# Antibody design against a CHAD domain protein

The target is a CHAD domain-containing protein from Sandarakinorhabdus limnophila, and the sequence used may represent just one domain. The site is mostly helical, combining small and hydrophobic side chains with several charged ones. The binder is an antibody Fv with a heavy chain (HC) and a light chain (LC). All structures and binding outcomes here are computed predictions, and none comes from an experiment.

Target sequence: MLLDLSEWVVLHPPLPTDNARDYAARQLDRCRRKVKNAGQALVDGNDAARHRLRKRVKRLRHAVELFGSLFPASGRRARFMAALLPLQDALGALNDLVVAQSLLARIGSSRVRGAAALIGQTQRPALLATAVKAHEQVMTAPQFWR

Starting Fv: VH: DVQLQESGPSLVKPSQTLSLTCSVTGDSVSRNFWSWIRKFPGNRLEYMGYVDYKGIPSYNPSLKSRISITRDTSKNQYYLDLNSVTTEDTATYYCANFAMEYWGQGTLVTVSA VL: DIVLTQSPATLSVTPGNSVSLSCRASQSIDGDLHWYQQKSHESPRLLIKYASTLESGIPSRFRGRGRGTRFRLSINSVETEDFGMYFCQQGDTLPLTFGGGTKLEIK

Folding the sequences together gives this model.
Amino acid sequence: MLLDLSEWVVLHPPLPTDNARDYAARQLDRCRRKVKNAGQALVDGNDAARHRLRKRVKRLRHAVELFGSLFPASGRRARFMAALLPLQDALGALNDLVVAQSLLARIGSSRVRGAAALIGQTQRPALLATAVKAHEQVMTAPQFWR
Amino acid sequence: DVQLQESGPSLVKPSQTLSLTCSVTGDSVSRNFWSWIRKFPGNRLEYMGYVDYKGIPSYNPSLKSRISITRDTSKNQYYLDLNSVTTEDTATYYCANFAMEYWGQGTLVTVSA
Amino acid sequence: DIVLTQSPATLSVTPGNSVSLSCRASQSIDGDLHWYQQKSHESPRLLIKYASTLESGIPSRFRGRGRGTRFRLSINSVETEDFGMYFCQQGDTLPLTFGGGTKLEIK
């Protein structure tokens, strides 16, 4: 569930001294910090922890879409978004794998459930490795709002 | 691993359109930013532009009236069209991801009568 | 456009010696400066990103530093495989721009 700008401002009120850039920079900082802190889910987290990371990545992307045009470093902004997309895609693929296995477990035969589990065992390590690399790329990308 | 490969004609006549294709494997064209760069004789590099994950291009202003960067997500390819070429457009053309971590091999395009 | 000026244009070095290449930006680009190597008949190869971060697979004899408008690439104990062209590139502001290059050649 992505918020529009007015809903965002209600949930995260500006300080009395904020101009638009100051407010936007704090929102981007907060969202990035949440993605940074949730990165441990890729090392030792369960599916619920990785789902929370996925939500935080989506919120960071949305914050860039809402606030990004306030900042003049246009090359850095483009690079930051280009780093986010592989991370979002890798986390999306991990989530799709979990959803597919859960669905097949409820409605499939024991043979179908066994095949789904084997496919998950072969795909999950590569998707996690991709996500770890992508998370590192986001954390090293220059913050266009600073 | 991401791989990029340029293809297209090696010779184009002045006033024609230079058209190149970049084929991408190991990543989806629809999910990232993709670039064109060229290198002139004398080792001068020029960033030409990119197409973003929504399919919206951004062009070097020096080329704005002549350049088009488009994509075909079903083929996992993106394209360069450069209109009204002159001999000064003779260069090696490269495709690359936006971060320029992965480059194609490059294709030399000569503009000559 | 942000102009990147590289110097020297050509640098002759005996293998085993160390060198330093310079890149100057026409305005501040913070740390958004990247270094590429290009050998004859090859595509450019990313060496250093964000002024100082060594790309995976690049030998540790390569080292980058700088911020703002002044940047340097150092190569400790140059090896024969290091000869070729070196380009800096800024990623701060569109259009992205490259320096004119430094040719590293055997003395």
């Amino acid at each position: 569930m992505l918020l529009d700008l007015s809903e965002w401002v209600v949930l995260h009120p500006p300080l009395p001294t904020d101009n638009a850039r100051d407010y936007a920079a704090r929102q981007l900082d907060r969202c990035r910090r949440k993605v940074k802190n949730a990165g441990q889910a890729l090392v030792d987290g369960n599916d619920a922890a990785r789902h929370r990371l996925r939500k935080r990545v989506k919120r960071l992307r949305h914050a860039v879409e809402l606030f990004g045009s306030l900042f003049p470093a246009s090359g850095r902004r483009a690079r930051f978004m280009a780093a986010l997309l592989p991370l979002q895609d890798a986390l999306g693929a991990l989530n799709d794998l979990v959803v597919a296995q859960s669905l097949l477990a409820r409605i499939g035969s024991s043979r179908v459930r066994g095949a789904a589990a084997l496919i998950g065992q072969t795909q999950r390590p590569a998707l996690l490795a991709t996500a770890v690399k992508a998370h590192e790329q986001v954390m090293t990308a220059p913050q266009f709002w600073r | 691993d991401v791989q990029l490969q340029e293809s297209g004609p090696s010779l184009v006549k002045p006033s024609q359109t230079l058209s190149l294709t970049c084929s991408v494997t190991g990543d989806s064209v629809s999910r990232n930013f993709w670039s064109w760069i060229r290198k002139f004789p004398g080792n001068r590099l020029e960033y030409m532009g990119y197409v973003d994950y929504k399919g919206i291009p951004s062009y070097n202003p020096s080329l704005k009236s002549r350049i088009s960067i488009t994509r075909d997500t079903s083929k996992n390819q993106y394209y360069l069209d450069l209109n009204s070429v002159t001999t000064e457009d003779t260069a090696t053309y490269y495709c690359a991801n936006f971060a320029m971590e992965y480059w194609g091999q490059g294709t030399l395009v000569t503009v000559s009568a | 456009d942000i102009v990147l000026t590289q110097s020297p244009a050509t640098l002759s070095v005996t293998p085993g010696n160390s060198v330093s290449l310079s890149c100057r930006a026409s305005q501040s680009i913070d740390g958004d400066l990247h270094w590429y190597q290009q050998k004859s008949h090859e595509s450019p190869r990313l060496l250093i990103k964000y002024a100082s971060t060594l790309e995976s697979g690049i030998p540790s004899r390569f080292r980058g530093r700088g911020r703002g408008t002044r940047f340097r690439l150092s190569i400790n104990s140059v090896e024969t495989e290091d000869f070729g062209m070196y380009f800096c590139q800024q990623g701060d502001t569109l259009p992205l721009t490259f320096g004119g290059g430094t040719k590293l050649e055997i003395k």

Numbering runs sequentially along each chain rather than following an antibody scheme. Binder residues carry HC or LC, and residues without a chain label belong to the target. The site centers on the helical stretch from S74 to D89, flanked by R61 and E65 and by A141 and P142. Each round makes substitutions in the template, the best design so far, and is compared with it.

## HC loops along the central helix

Round 1 tries HC F98W/A99L in CDR-H3. In the starting design, HC F98 rests against A78, R79 and A82, while HC A99 only grazes R79. The predicted effect on binding is strongly unfavorable. The model cannot place the variant on the target with confidence, so there are no new contacts to read. Both side chains grow and may crowd the helix, but this round cannot separate their effects. The template is unchanged.

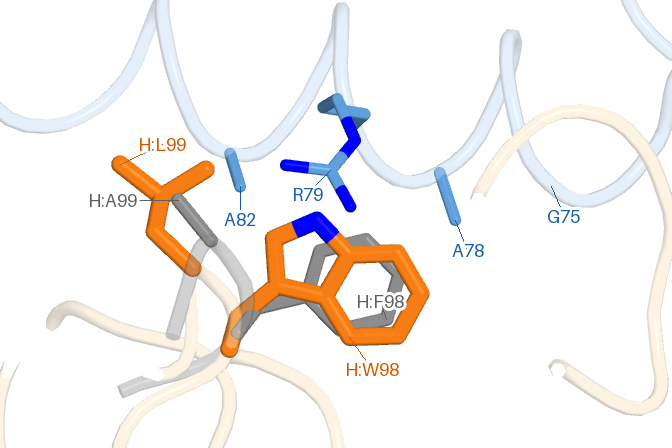
HC F98W/A99L beside G75, A78, R79 and A82, with old side chains in gray, new ones in orange and target residues in blue. These views use one predicted model apiece and draw its polar contacts as dashes; some don't hold up in repeat predictions, and the text doesn't count them.

Round 2 makes HC R31K in CDR-H1, where the arginine lies against D89 and forms a salt bridge with it. The model says this greatly strengthens the interface. Lysine keeps both interactions. Elsewhere, HC N32 gains a hydrogen bond to the backbone of A82, and LC Y50 loses one to R79. The slimmer cation may let the loop settle against the helix, although these contacts hardly explain so large a gain. HC R31K enters the template.

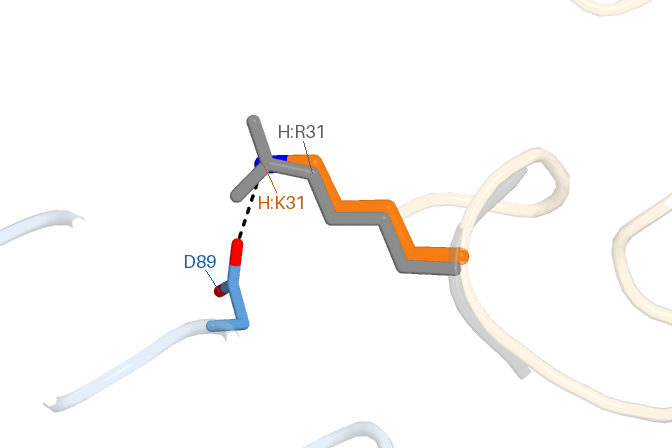
HC R31K shown with target D89.

Round 3 tests HC A99N, replacing the alanine that brushes R79. With it in place, predicted binding is weaker than for the template. The asparagine packs against R79 and hydrogen-bonds to it, but the HC K31 salt bridge, the HC N32 bond to A82 and the HC F98 contact with A82 all disappear. Accommodating a larger residue here probably disturbs the neighboring contacts, at a cost greater than the new bond repays. HC A99 stays.

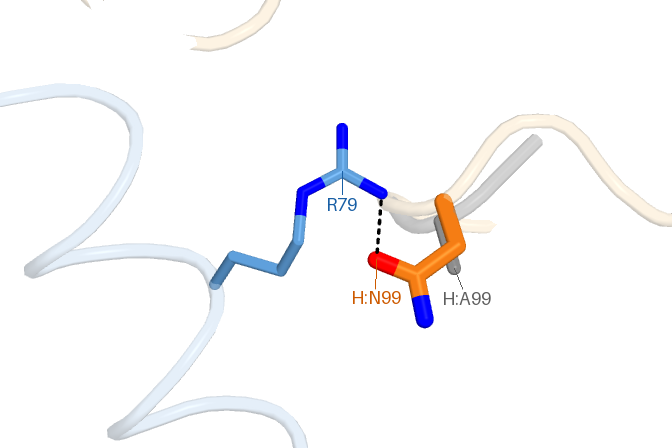
HC A99N shown with target R79.

Round 4 moves to CDR-H2 with HC Y53W. The tyrosine donates a hydrogen bond to E65 and covers M81 and L85. The bottom line is that predicted binding is essentially unaffected. Tryptophan keeps the packing on M81 and L85 without the bond to E65. This suggests that a broad ring over the hydrophobic patch matters more than the hydroxyl. The template keeps tyrosine.

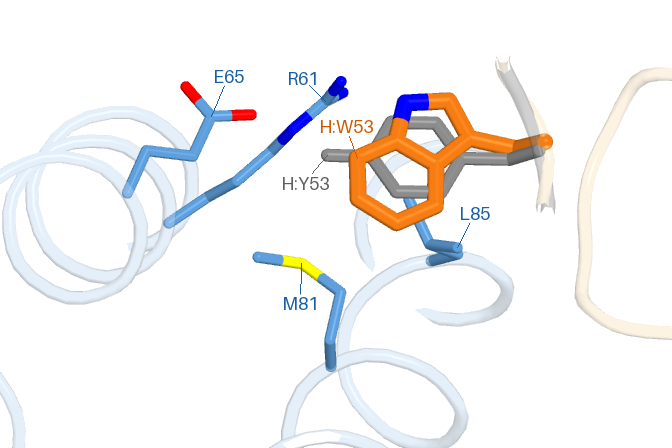
HC Y53W among target R61, E65, M81 and L85.

Round 5 tries HC F98W alone, again replacing the ring that sits on A78, R79 and A82. The variant's predicted affinity sinks far below the template's. As in round 1, no reliable bound arrangement emerges, so the tryptophan is enough to cause this without HC A99L. The two target alanines likely form a shallow seat that fits a phenyl ring but not the larger indole. HC F98 is retained.

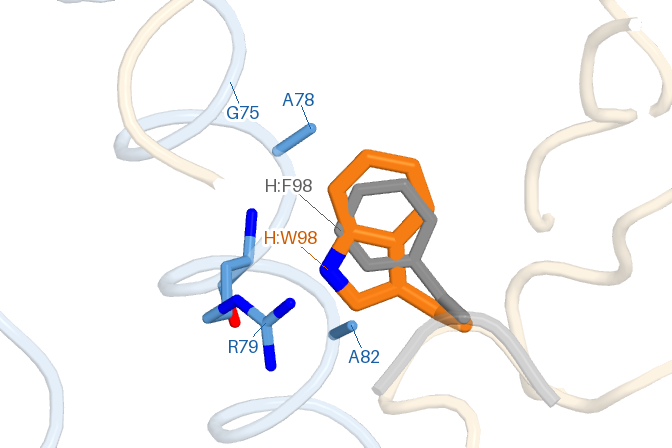
HC F98W beside target G75, A78, R79 and A82.

## LC loops around R76 and R79

Round 6 makes LC D32S in CDR-L1, where the aspartate lies against R76 without forming a salt bridge. The substitution is predicted to improve binding. Serine still touches R76, and LC Y50 regains its hydrogen bond to R79, while HC N32 loses its bond to A82 and HC Y53 leaves M81. A carboxylate is costly to strip of water unless it finds a good partner, so a small neutral residue may offer the same packing more cheaply. LC D32S joins the template.

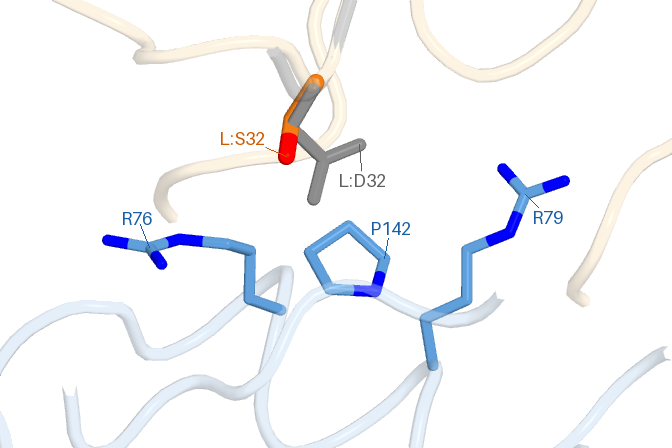
LC D32S with target R76, R79 and P142.

Round 7 tests LC D30W. This aspartate forms a salt bridge with R76 in the starting design but makes only marginal contact with it in the template. The computed effect on binding is about neutral. Tryptophan packs against R76, as aromatic rings often do with arginine. That contact may simply offset the lost charge attraction, or the position may be too peripheral to matter much. LC D30 stays.

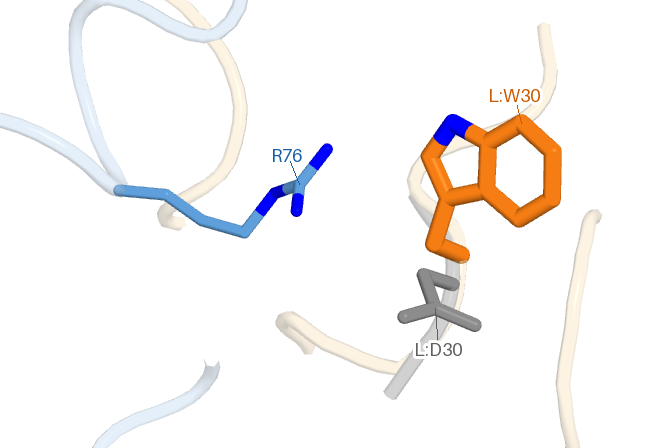
LC D30W shown with target R76.

Round 8 combines LC S32G/L94F. LC S32 touches R76, and LC L94, in CDR-L3, packs on S74 and G75 while making a backbone hydrogen bond with S74. According to the model, the pair weakens the interface. Glycine has no lasting target contact, and phenylalanine keeps the hydrogen bond but not the packing. LC D92 loses its backbone bond to S74, though it now packs on R76, and HC Y53 returns to M81. A looser fit around S74 to R76 is a plausible cause, but neither substitution can be blamed individually. Neither is kept.

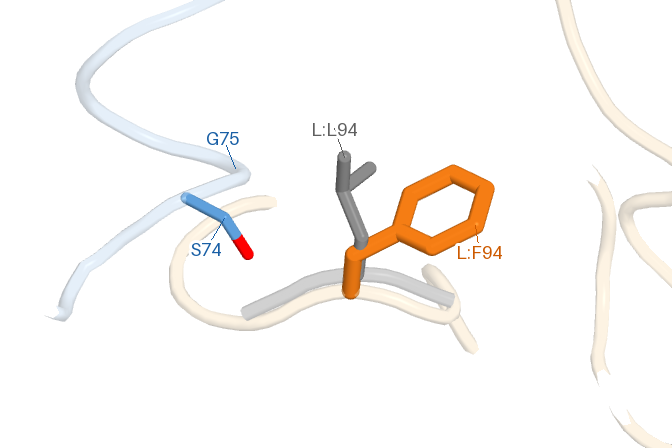
LC L94F beside target S74 and G75.

Round 9 tries LC Y50M in CDR-L2. The tyrosine hydrogen-bonds to R79 and lies against R79, T140, A141 and P142. With methionine in place, predicted binding is far weaker than for the template. Only the P142 contact survives, and LC H34 also loses its packing on R79. HC Y53 regains M81, evidently to little benefit. The tyrosine seems to hold the arginine and the neighboring target segment together, which a flexible chain with no ring or hydroxyl does poorly. LC Y50 remains.

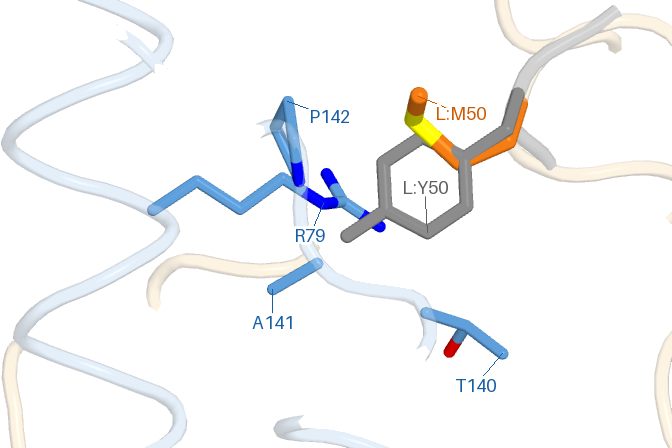
LC Y50M among target R79, T140, A141 and P142.

## The hydrophobic patch and its edges

Round 10 pairs HC F33Y with LC T53I. HC F33 covers A78, M81, A82 and L85, whereas LC T53 has no consistent contact with the target. The net result is improved predicted binding. Tyrosine covers the same four residues, and isoleucine just reaches T140. HC N32 recovers its hydrogen bond to the A82 backbone and also packs against that residue. Better seating of CDR-H1 could account for the gain, but the round does not show which substitution is responsible. Both enter the template.

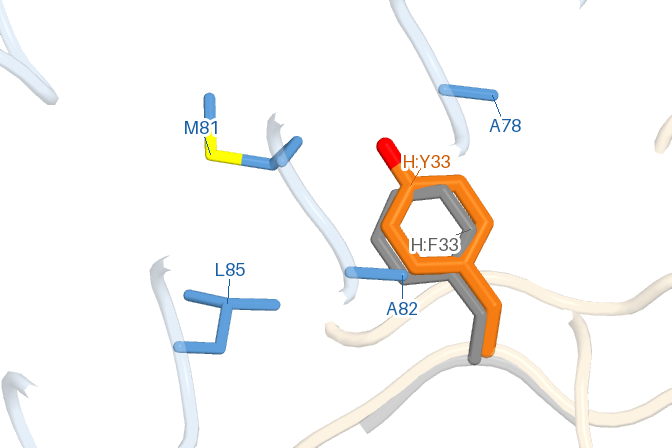
HC F33Y over target A78, M81, A82 and L85.

Round 11 makes HC K31R, restoring the original residue where lysine now packs and pairs with D89. The variant's predicted affinity stays about level with the template's. Arginine only skims L85 and D89, with no salt bridge. Given the large gain in round 2, the lysine's advantage appears to depend on the surrounding design, and the salt bridge looks dispensable in this one. The template keeps HC K31.

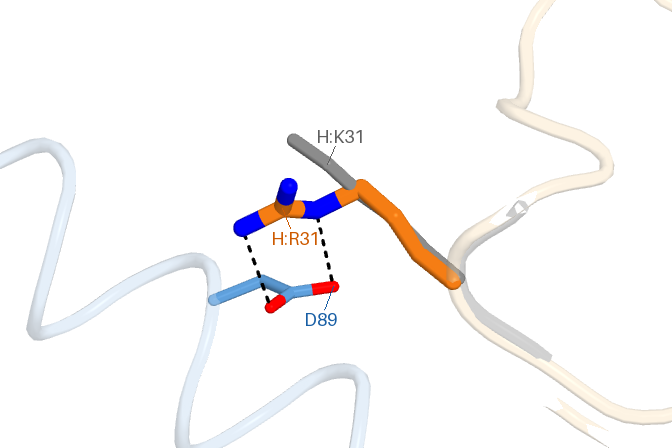
HC K31R shown with target D89.

Round 12 tests HC Y53E, replacing the tyrosine that bonds to E65 and rests on L85. The substitution is predicted to weaken binding severely. Glutamate finds no stable contact, and the Fv shifts on the target. HC N32 loses both interactions with A82, and HC Y33 comes off M81. The change removes a ring from a hydrophobic surface and brings a negative charge to a position facing E65, and both probably contribute. It is not adopted.

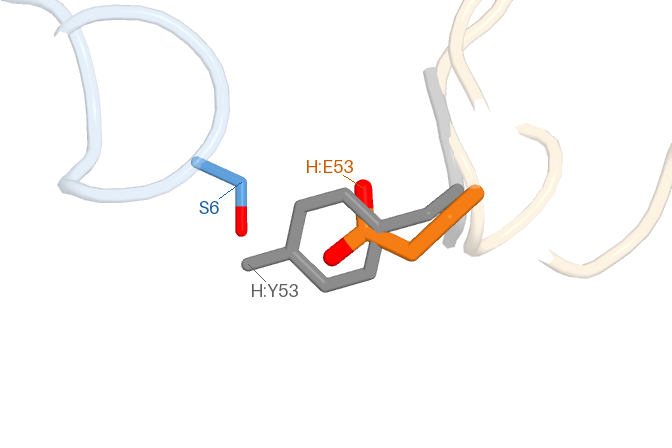
HC Y53E with target S6, the old binder overlaid on the new pose.

Round 13 tries HC Y33V at the ring spanning A78, M81, A82 and L85. Its predicted effect on binding is unfavorable. Valine makes only glancing contact with A82 and L85, and HC N32 again loses its hold on A82. HC Y53 picks up R61 and HC K54 forms a salt bridge with E65, but these do not compensate. Valine is probably too short to cover the patch. HC Y33 stays.

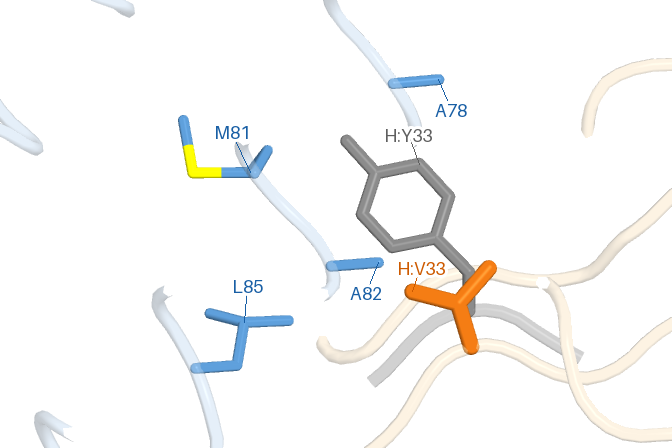
HC Y33V over target A78, M81, A82 and L85.

## CDR-L3 and the HC side of the helix

Round 14 makes LC L96S, at a leucine whose only target contact is a light touch on G75. The model says the substitution weakens the interface. Serine makes no persistent contact, and the losses spread: LC S32 leaves R76, LC D92 loses its backbone bond to S74, and HC N32 no longer packs on A82. The leucine likely supports the surrounding loops, so its small direct contact understates its role. It stays in the template.

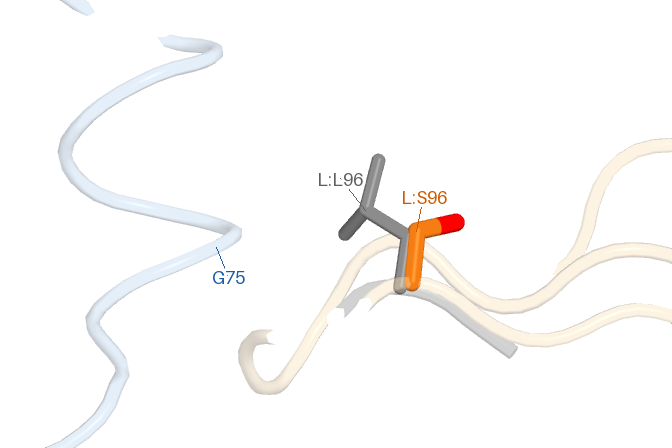
LC L96S shown with target G75.

Round 15 combines HC K31R/Y53T. The lysine pairs with D89, and the tyrosine engages E65 and L85. With both substitutions in place, predicted binding is weaker than for the template. Arginine only brushes P86 and D89, while threonine keeps L85 but loses E65. HC K54 now sits near the like-charged R61, HC N32 loses its A82 contacts, and LC H34 stops packing on R79. Since HC K31R alone is about neutral in this template, the missing ring at HC position 53 is the likelier cause. Neither substitution is kept.

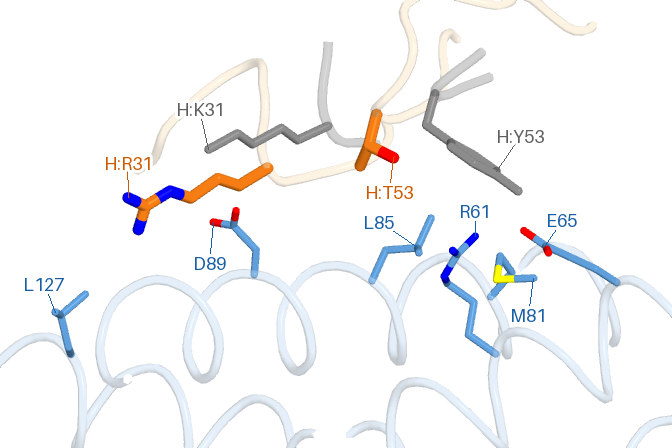
HC K31R/Y53T with target R61, E65, M81, L85, D89 and L127.

Round 16 tests HC Y33I, again at the tyrosine covering A78, M81, A82 and L85. On balance, predicted binding is about unchanged. Isoleucine packs on M81 and A82. As with valine, HC N32 loses its A82 contacts and HC K54 gains a salt bridge to E65. The difference between the two variants therefore probably lies in isoleucine's longer reach, and an aromatic ring seems optional if enough hydrophobic contact remains. The template keeps tyrosine.

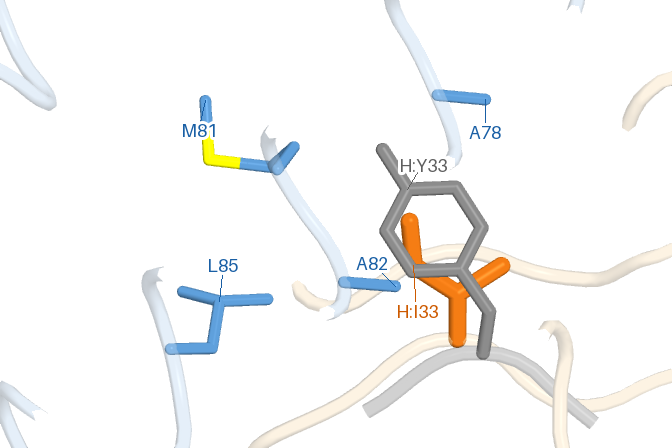
HC Y33I over target A78, M81, A82 and L85.

## The resulting interface

The best design is the template from round 10, which carries HC R31K/F33Y and LC D32S/T53I. It is predicted to bind far better than the starting Fv, and its modelled interface is confident.

Final Fv: VH: DVQLQESGPSLVKPSQTLSLTCSVTGDSVSKNYWSWIRKFPGNRLEYMGYVDYKGIPSYNPSLKSRISITRDTSKNQYYLDLNSVTTEDTATYYCANFAMEYWGQGTLVTVSA VL: DIVLTQSPATLSVTPGNSVSLSCRASQSIDGSLHWYQQKSHESPRLLIKYASILESGIPSRFRGRGRGTRFRLSINSVETEDFGMYFCQQGDTLPLTFGGGTKLEIK

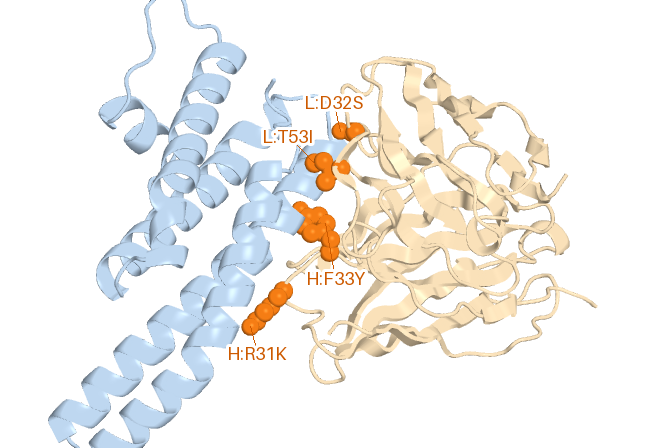
The whole final complex, with the target in pale blue, the binder in pale orange and side chains that differ from the start as orange spheres.

## What the target wants from a binder

The predictions favor hydrophobic cover over A78, M81, A82 and L85. That means phenylalanine at HC 98, a large aromatic such as tyrosine or tryptophan at HC 53, and a substantial side chain at HC 33, where tyrosine and isoleucine fare similarly. Lysine at HC 31 suits D89, although its lead over arginine depends on context.

On the LC side, they favor tyrosine at LC 50 against R79 and T140 to P142, with LC H34 also meeting R79. Serine is preferred to aspartate at LC 32, while LC 30 tolerates either aspartate or tryptophan. CDR-L3 holds S74 to R76 largely through backbone hydrogen bonds, with a salt bridge from LC D92 and apparent support from LC L96.

The predictions argue against enlarging HC F98 or HC A99, putting an acid or a small residue at HC 53, shortening HC 33 to valine, and giving up LC Y50 or LC L96. They reward preserving the fit of the loops as a whole, since a new hydrogen bond or salt bridge can cost more in neighboring contacts than it adds.